# A minibinder at the surface of limonene-1,2-epoxide hydrolase

The target is limonene-1,2-epoxide hydrolase from an unclassified Caulobacter, possibly a single domain of it: MLTNEQKIARGLEMADAWKRMDWRGIADMFTPDGVLHSMMVEPIVGREAIYARVSALGDGLEQIELKIHHIGVVDGLLFMERSDEFTIRGKFGSAPVVGILEFEGDLIKTWREYYDRAHLLKAMGLVQDFDQAGRH

The starting design is a 90-residue minibinder: MKVFEQGNVKVFVEVFKEDGEDVVDVFIKKSGPEPRELRLDAVIYSDNDDVFIFMELFDLLGLVMDPKTASKVVNKVMDYIEEVYDELNQ

The site on the target includes a helix bearing R53, A56 and L57, a strand region running through F86, I88, R89, K91 and G93, and a stretch from R117 to M124, with V41 and E42 in a loop. It mixes nonpolar surface with basic side chains. The binder faces it with two helices and its fourth strand.

All structures and effects on binding described here come from computation, with no experiment behind them. Edits always refer to the binder, and each variant is made from and compared with the parent sequence, the best design up to that point.

1. R39K+D47S+N48T. In the parent sequence, strand residue R39 rests against target V127. In the first helix, D47 lies against target K91, while N48 covers target G93 and hydrogen-bonds to the backbone of S94. The predicted result: binding down. S47 keeps its contact, but K39 finds no lasting partner, and T48 bonds to the backbone of target F92 instead. The shorter, branched threonine may fit this strand less well, although the loss at position 39 could also matter.

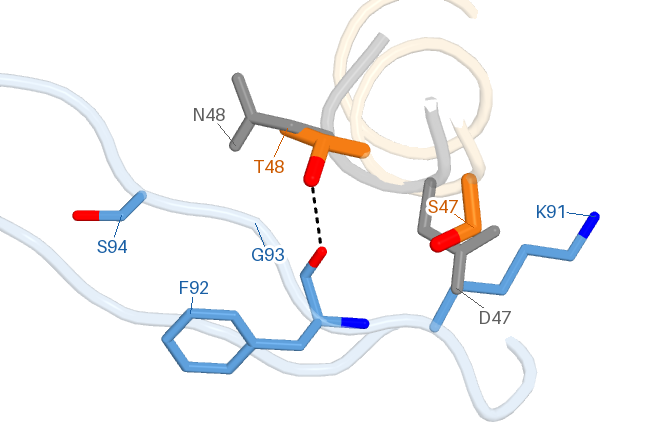
N48T and D47S beside target K91, F92, G93 and S94, with old side chains gray, new ones orange and target residues blue. Each close-up shows one of several predicted models, with close polar atoms joined by dashes; the text goes by what most predictions agree on, which may be fewer bonds.

2. E37V+F52L+E56M+L63M. Strand residue E37 grazes target V127. Along the first helix, F52 meets target L120, E56 forms a salt bridge with R117, and L63 touches E42. It seems from the model that this variant binds more strongly, and it becomes the parent sequence. V37 settles against target V127 with a backbone hydrogen bond, and L52 retains L120. M56 exchanges the salt bridge for contact with target R117, L120, L121 and M124, while M63 reaches both V41 and E42. A better overall fit is plausible, but no single edit can be credited.

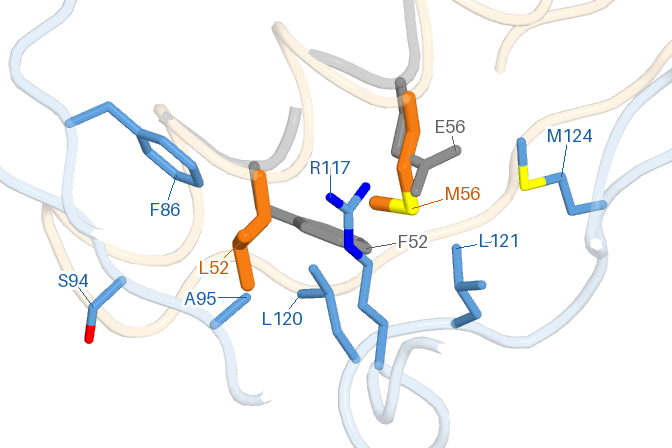
F52L and E56M with target R117, L120, L121 and M124.

3. V43I+G62T+N75S. Strand residue V43 only skims target L120 and K122, G62 has no regular partner, and N75 in the second helix hydrogen-bonds to target R89. Introduced into the parent sequence, these edits produce a large loss in predicted binding. I43 meets target L121 and T62 bonds to R53, but S75 hardly reaches R89. The binder also shifts, pulling D47 and N48 away from target K91, G93 and S94. The new contacts apparently fail to repay those lost along the strand.

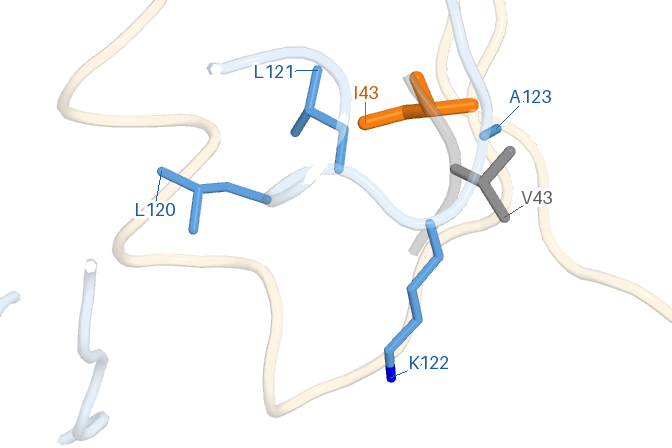
V43I beside target L120, L121, K122 and A123.

4. N48Q+D59Q+E82K. N48 holds target G93 and S94, binder D59 lies against target V41, and E82 in the second helix pairs with both R89 and K91 of the target. Relative to the parent sequence, the edits make the modelled interaction weaker. Q48 keeps the backbone bond and adds another to target S94, and Q59 bonds to S38. However, K82 loses both salt bridges, and L52 leaves target L120. Turning an acid into a base beside two basic residues is a likely cost, even though binder D47 now pairs with K91.

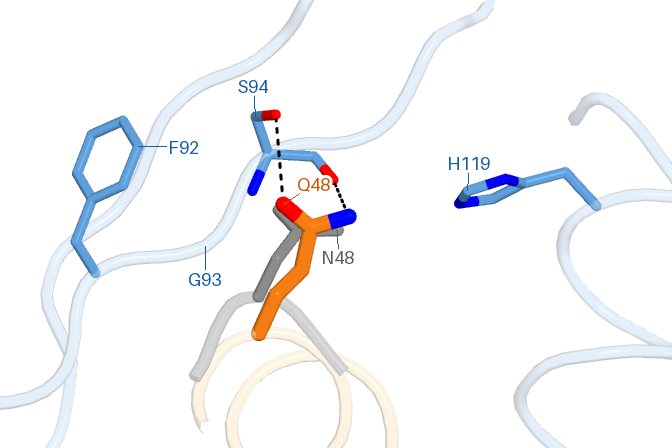
N48Q with target F92, G93, S94 and H119.

5. E21D+F27Y+K29T. All three sit in the third strand, where E21 brushes target K122, F27 has no consistent contact, and K29 leans on target F130. The computed result: binding flat. Y27 reaches target H136, D21 and T29 make no lasting contact, and binder D59 gains a salt bridge to target R117. These peripheral positions may contribute little, or the gains and losses may cancel.

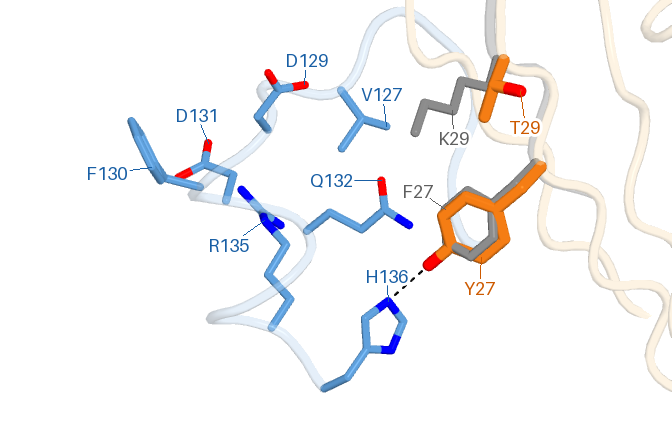
F27Y and K29T near target F130, R135 and H136.

6. F27Y+A42P+N48Q. Neither F27 nor A42, both in strands, holds the target steadily, whereas N48 engages target G93 and S94. The variant is predicted to bind much less strongly than the parent sequence. None of the new residues keeps a contact, the binder moves, and both D47 and E82 let go of target K91. Proline lacks a backbone NH and fits poorly within a sheet, so A42P may disturb the binder's fourth strand. The other two edits have appeared before without so large a loss, which supports this reading without proving it.

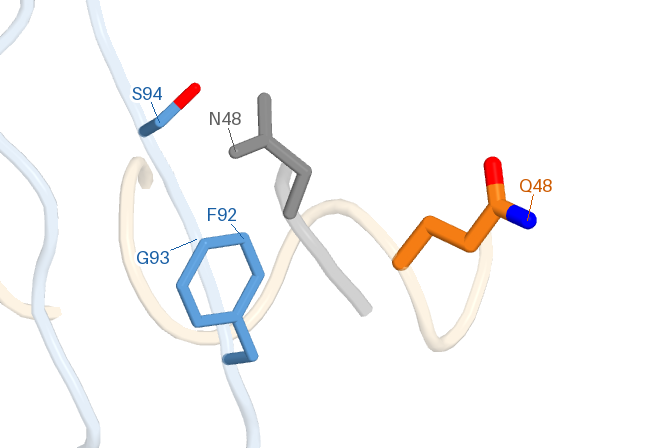
N48Q near target F92, G93 and S94.

7. L38F+D50F+F54Y. Strand residue L38 lightly touches target G125 to V127. In the first helix, D50 forms a salt bridge with target K91, and F54 lies against I88 and R89. Together, the edits produce a gain in predicted binding and are carried into the parent sequence. F50 and Y54 keep the same neighbors, F38 skims target Q128, and binder R39 approaches the like charge of target R135. Aromatic rings can lie favorably along lysine and arginine side chains, which may offset the lost salt bridge, but the contacts do not clearly explain the gain.

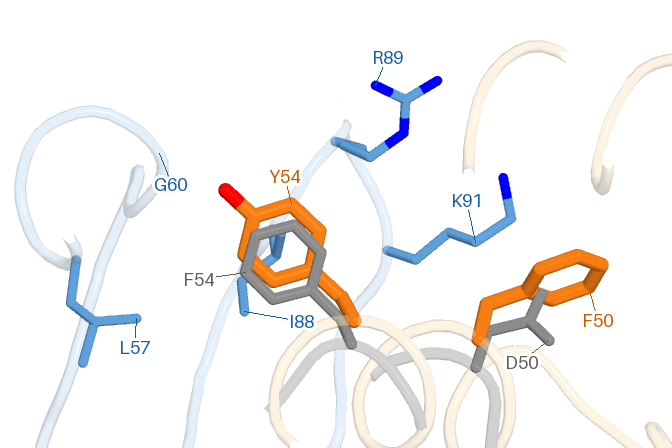
D50F and F54Y with target I88, R89 and K91.

8. D25A+L52M+F58I. Strand residue D25 pairs with target R135, L52 now rests on target H119, and F58 spans R53, A56 and L57 of the target helix. Relative to the parent sequence, the edits make the computed interaction weaker. M52 turns to target F86 and A95, and Y54 gains backbone bonds to L57 and G60. Meanwhile A25 loses its partner, I58 scarcely reaches target L57, and binder K68 parts from target D59. Isoleucine probably cannot cover the helix as the broad ring does, though the lost salt bridges may share the blame.

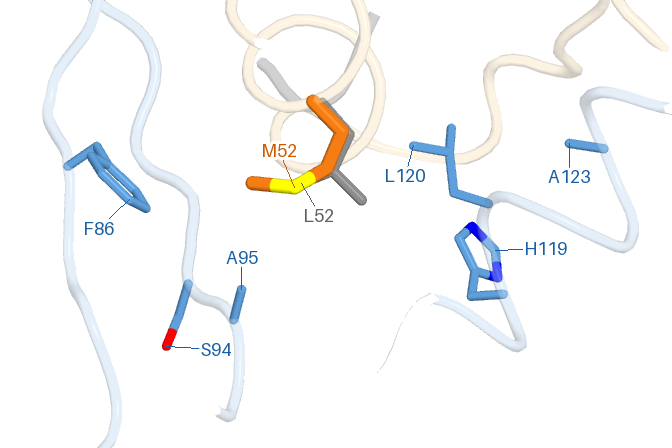
L52M among target F86, A95, H119 and L120.

9. F27M+A42G+M56E. In the current parent sequence, F27 touches target R135, A42 touches A123, and M56 touches M124. The predicted result: binding about level. M27 and G42 fall out of contact, while E56 restores the salt bridge to target R117. Position 56 thus seems able to use either nonpolar contact or charge pairing, which cautions against crediting methionine for the gain in variant 2.

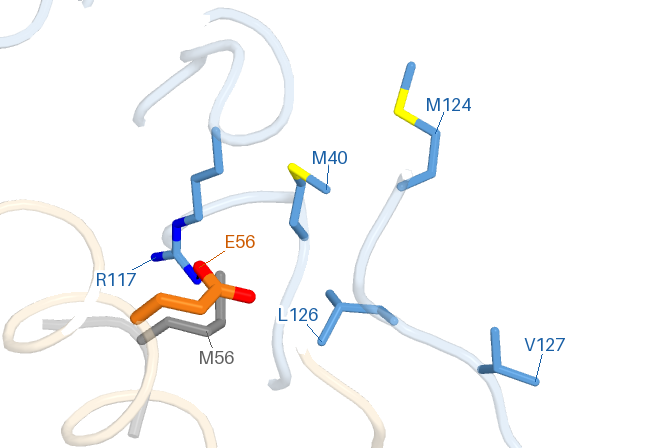
M56E with target R117 and M124.

10. A42H+N48H+Y54F+P67I. A42 sits against target A123, N48 against G93 and S94, and Y54 against I88 and R89. P67, in the second helix, meets target A52 and R53. It seems from the model that this variant binds far less strongly. H42 moves to target H119, the other three keep their partners, and binder D59 gains a salt bridge to target R53. The backbone bond from G62 to target R53 disappears, as does the pairing of K68 with target D59. Altered seating on the target helix may contribute, but the contacts hardly account for so large a drop.

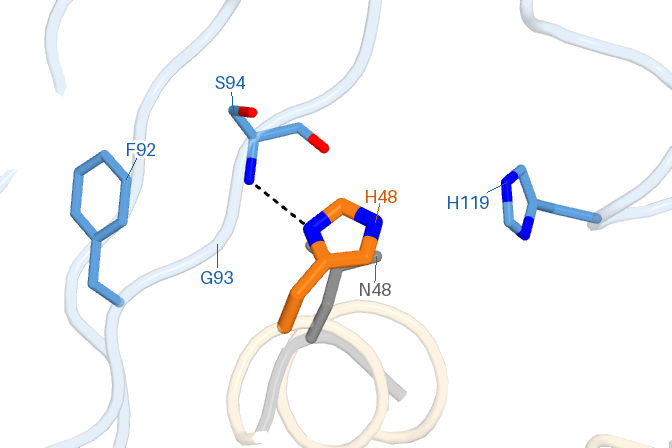
N48H beside target G93, S94 and H119.

11. D25K+N48Y+P67D+E82W. D25 pairs with target R135 and E82 with R89 and K91. N48 bonds to the backbone of target S94, and P67 rests on A52 and R53. Introduced into the parent sequence, these edits produce a large loss in computed binding. D67 gains a salt bridge and a hydrogen bond to target R53, but K25 is unpaired, Y48 loses the backbone bond, and W82 merely leans on K91. G62 and M78 also release target R53 and R89, respectively. One new charge pair probably cannot replace so many polar anchors.

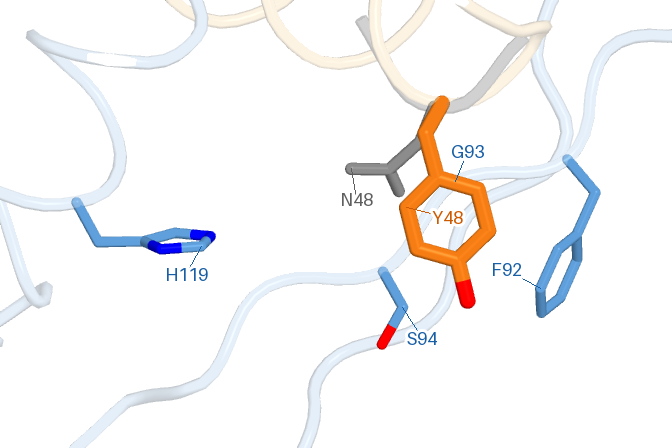
N48Y beside target F92, G93 and S94.

12. V51H+M55S+F58I. These residues line one face of the first helix. V51 covers target F86 and K91 to G93, M55 meets L57, F86 and I88, and F58 lies across R53, A56 and L57. Relative to the parent sequence, the edits make the predicted interaction far weaker. The model cannot place the binder reliably, so no new contacts can be assigned. Two polar substitutions and the removal of a ring probably dismantle the nonpolar center of the interface.

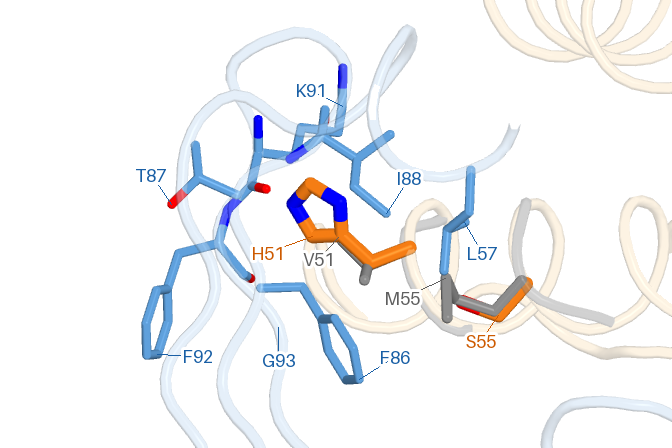
V51H and M55S, overlaid on the parent sequence's pose, near target L57, F86, I88 and G93.

13. D41N+A42L+Y54Q+D59S. Strand residue D41 grazes target A123 to G125, and A42 rests on A123. Y54 covers target I88 and R89, and binder D59 touches target V41. The modelled result: binding sharply down. N41 and L42 make only glancing contacts, Q54 keeps its neighbors, and S59 bonds to target R53. The G62 bond to target R53 and the K68 bridge to target D59 are lost. Glutamine presumably shields I88 less well than a ring, and enlarging residue 42 may also unsettle the fit.

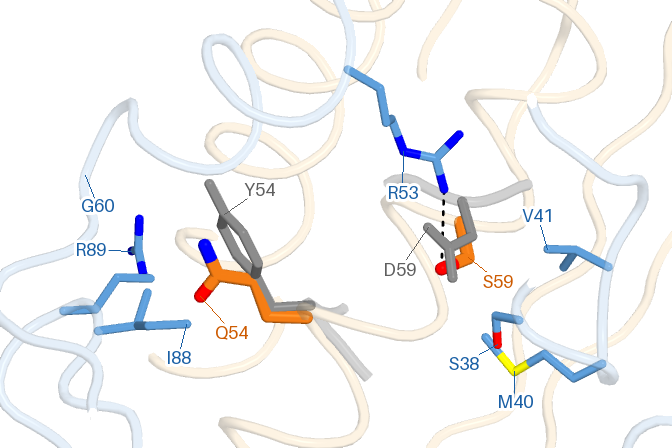
Y54Q and D59S with target V41, R53, I88 and R89.

14. M55Q+S71Y+M78Q+D79I. M55 sits among target L57, F86 and I88. In the second helix, S71 skims target A56 and D59, while M78 lies along target R89 and D79 pairs with its charge. The variant is expected to bind far less strongly than the parent sequence, and its position on the target is too uncertain to read contacts from. Plausible costs are an amide in a nonpolar patch, a bulky ring in place of a small serine, and the removal of an acid beside R89.

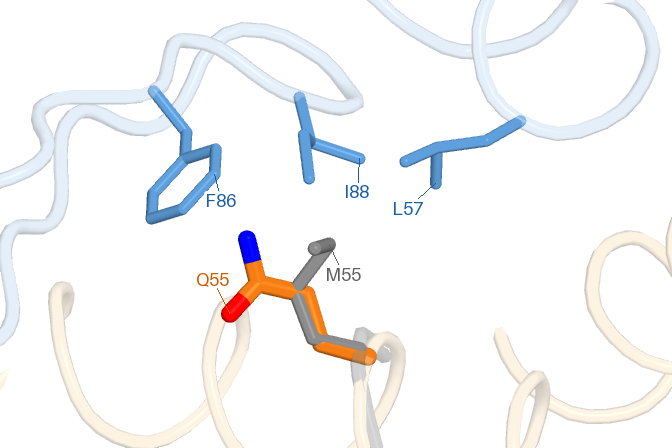
M55Q, overlaid on the parent sequence's pose, near target L57, F86 and I88.

15. F12Y+E14D+V37E. In the second strand, F12 brushes target R135 and E14 forms a salt bridge with it. V37, in the fourth, rests on target F130. Introduced into the parent sequence, the edits produce no appreciable change in predicted binding. All three lose their contacts, and binder R39 no longer sits near target R135. The target's C-terminal tail appears to offer little net support, although relief of that repulsion could mask a small cost.

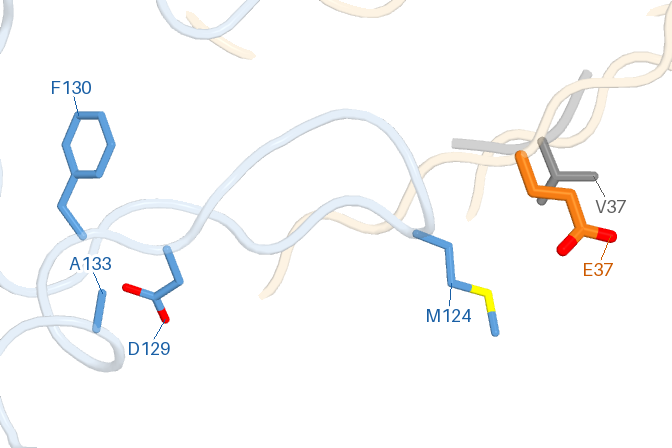
V37E near target D129, F130 and A133.

16. M55L+M56D+G62T. In the first helix, M55 contacts target L57, F86 and I88, M56 touches M124, and the backbone of G62 bonds to R53. Relative to the parent sequence, the edits make the predicted interaction stronger, and they are kept. L55 retains target F86 and I88, D56 pairs with R117, and T62 both bonds to R53 and lies against it. The binder shifts, bringing L40 onto target H119 and taking binder D59 off target V41. Engaging both arginines while preserving the nonpolar center may explain the gain. G62T also appeared in the much poorer variant 3, so it does not ensure a gain by itself.

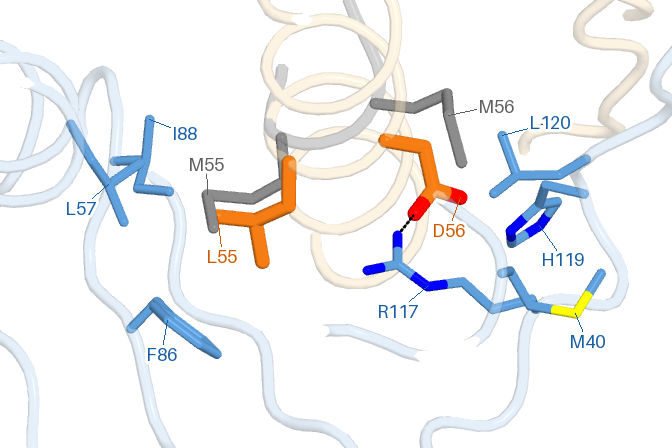
M55L and M56D with target F86, I88 and R117.

Variant 16 is the best design overall, with a confidently modelled interface and far better predicted binding than the start. It carries E37V+L38F+D50F+F52L+F54Y+M55L+E56D+G62T+L63M.

Its sequence is: MKVFEQGNVKVFVEVFKEDGEDVVDVFIKKSGPEPRVFRLDAVIYSDNDFVLIYLDLFDLLTMVMDPKTASKVVNKVMDYIEEVYDELNQ

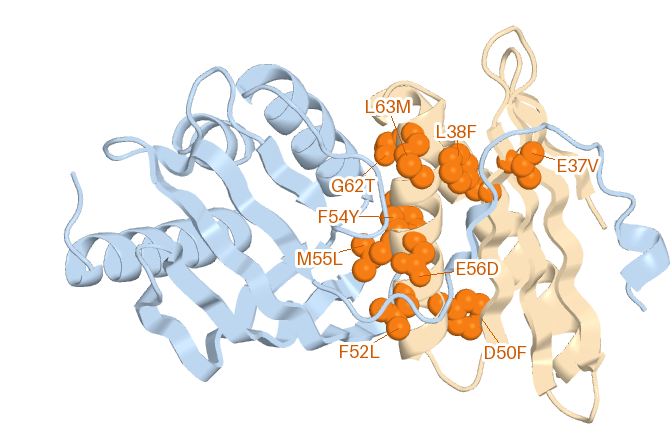
The whole final complex, with the target pale blue, the binder pale orange and side chains that differ from the start as orange spheres.

The predictions favor a nonpolar helix face at the center of this site: valine at binder position 51, leucine or methionine at 55, and aromatic rings at 54 and 58, together covering target L57, F86 and I88. In the best design, F50 lies along target K91, L52 meets H119, and M63 reaches V41 and E42. The binder's fourth strand adds backbone bonds from R39 and D41 to target L121 and H119.

Around that center, the predictions favor partners for the target's basic residues. Acids at binder positions 56 and 59 serve target R117 and, with T62, R53, although methionine is also tolerated at 56. N75, D79 and E82 gather around target R89, with E82 also reaching K91. Asparagine at 48 bonds to the backbone of target S94, and no variant that replaces it matches its parent sequence.

The predictions disfavor polar residues at 51, 54 and 55, isoleucine at 58, proline or bulky side chains at 42, and loss of the acids at 79 and 82. Contacts with the target's tail seem largely dispensable. Because every variant combines several edits, these preferences remain inferences from the pattern of outcomes.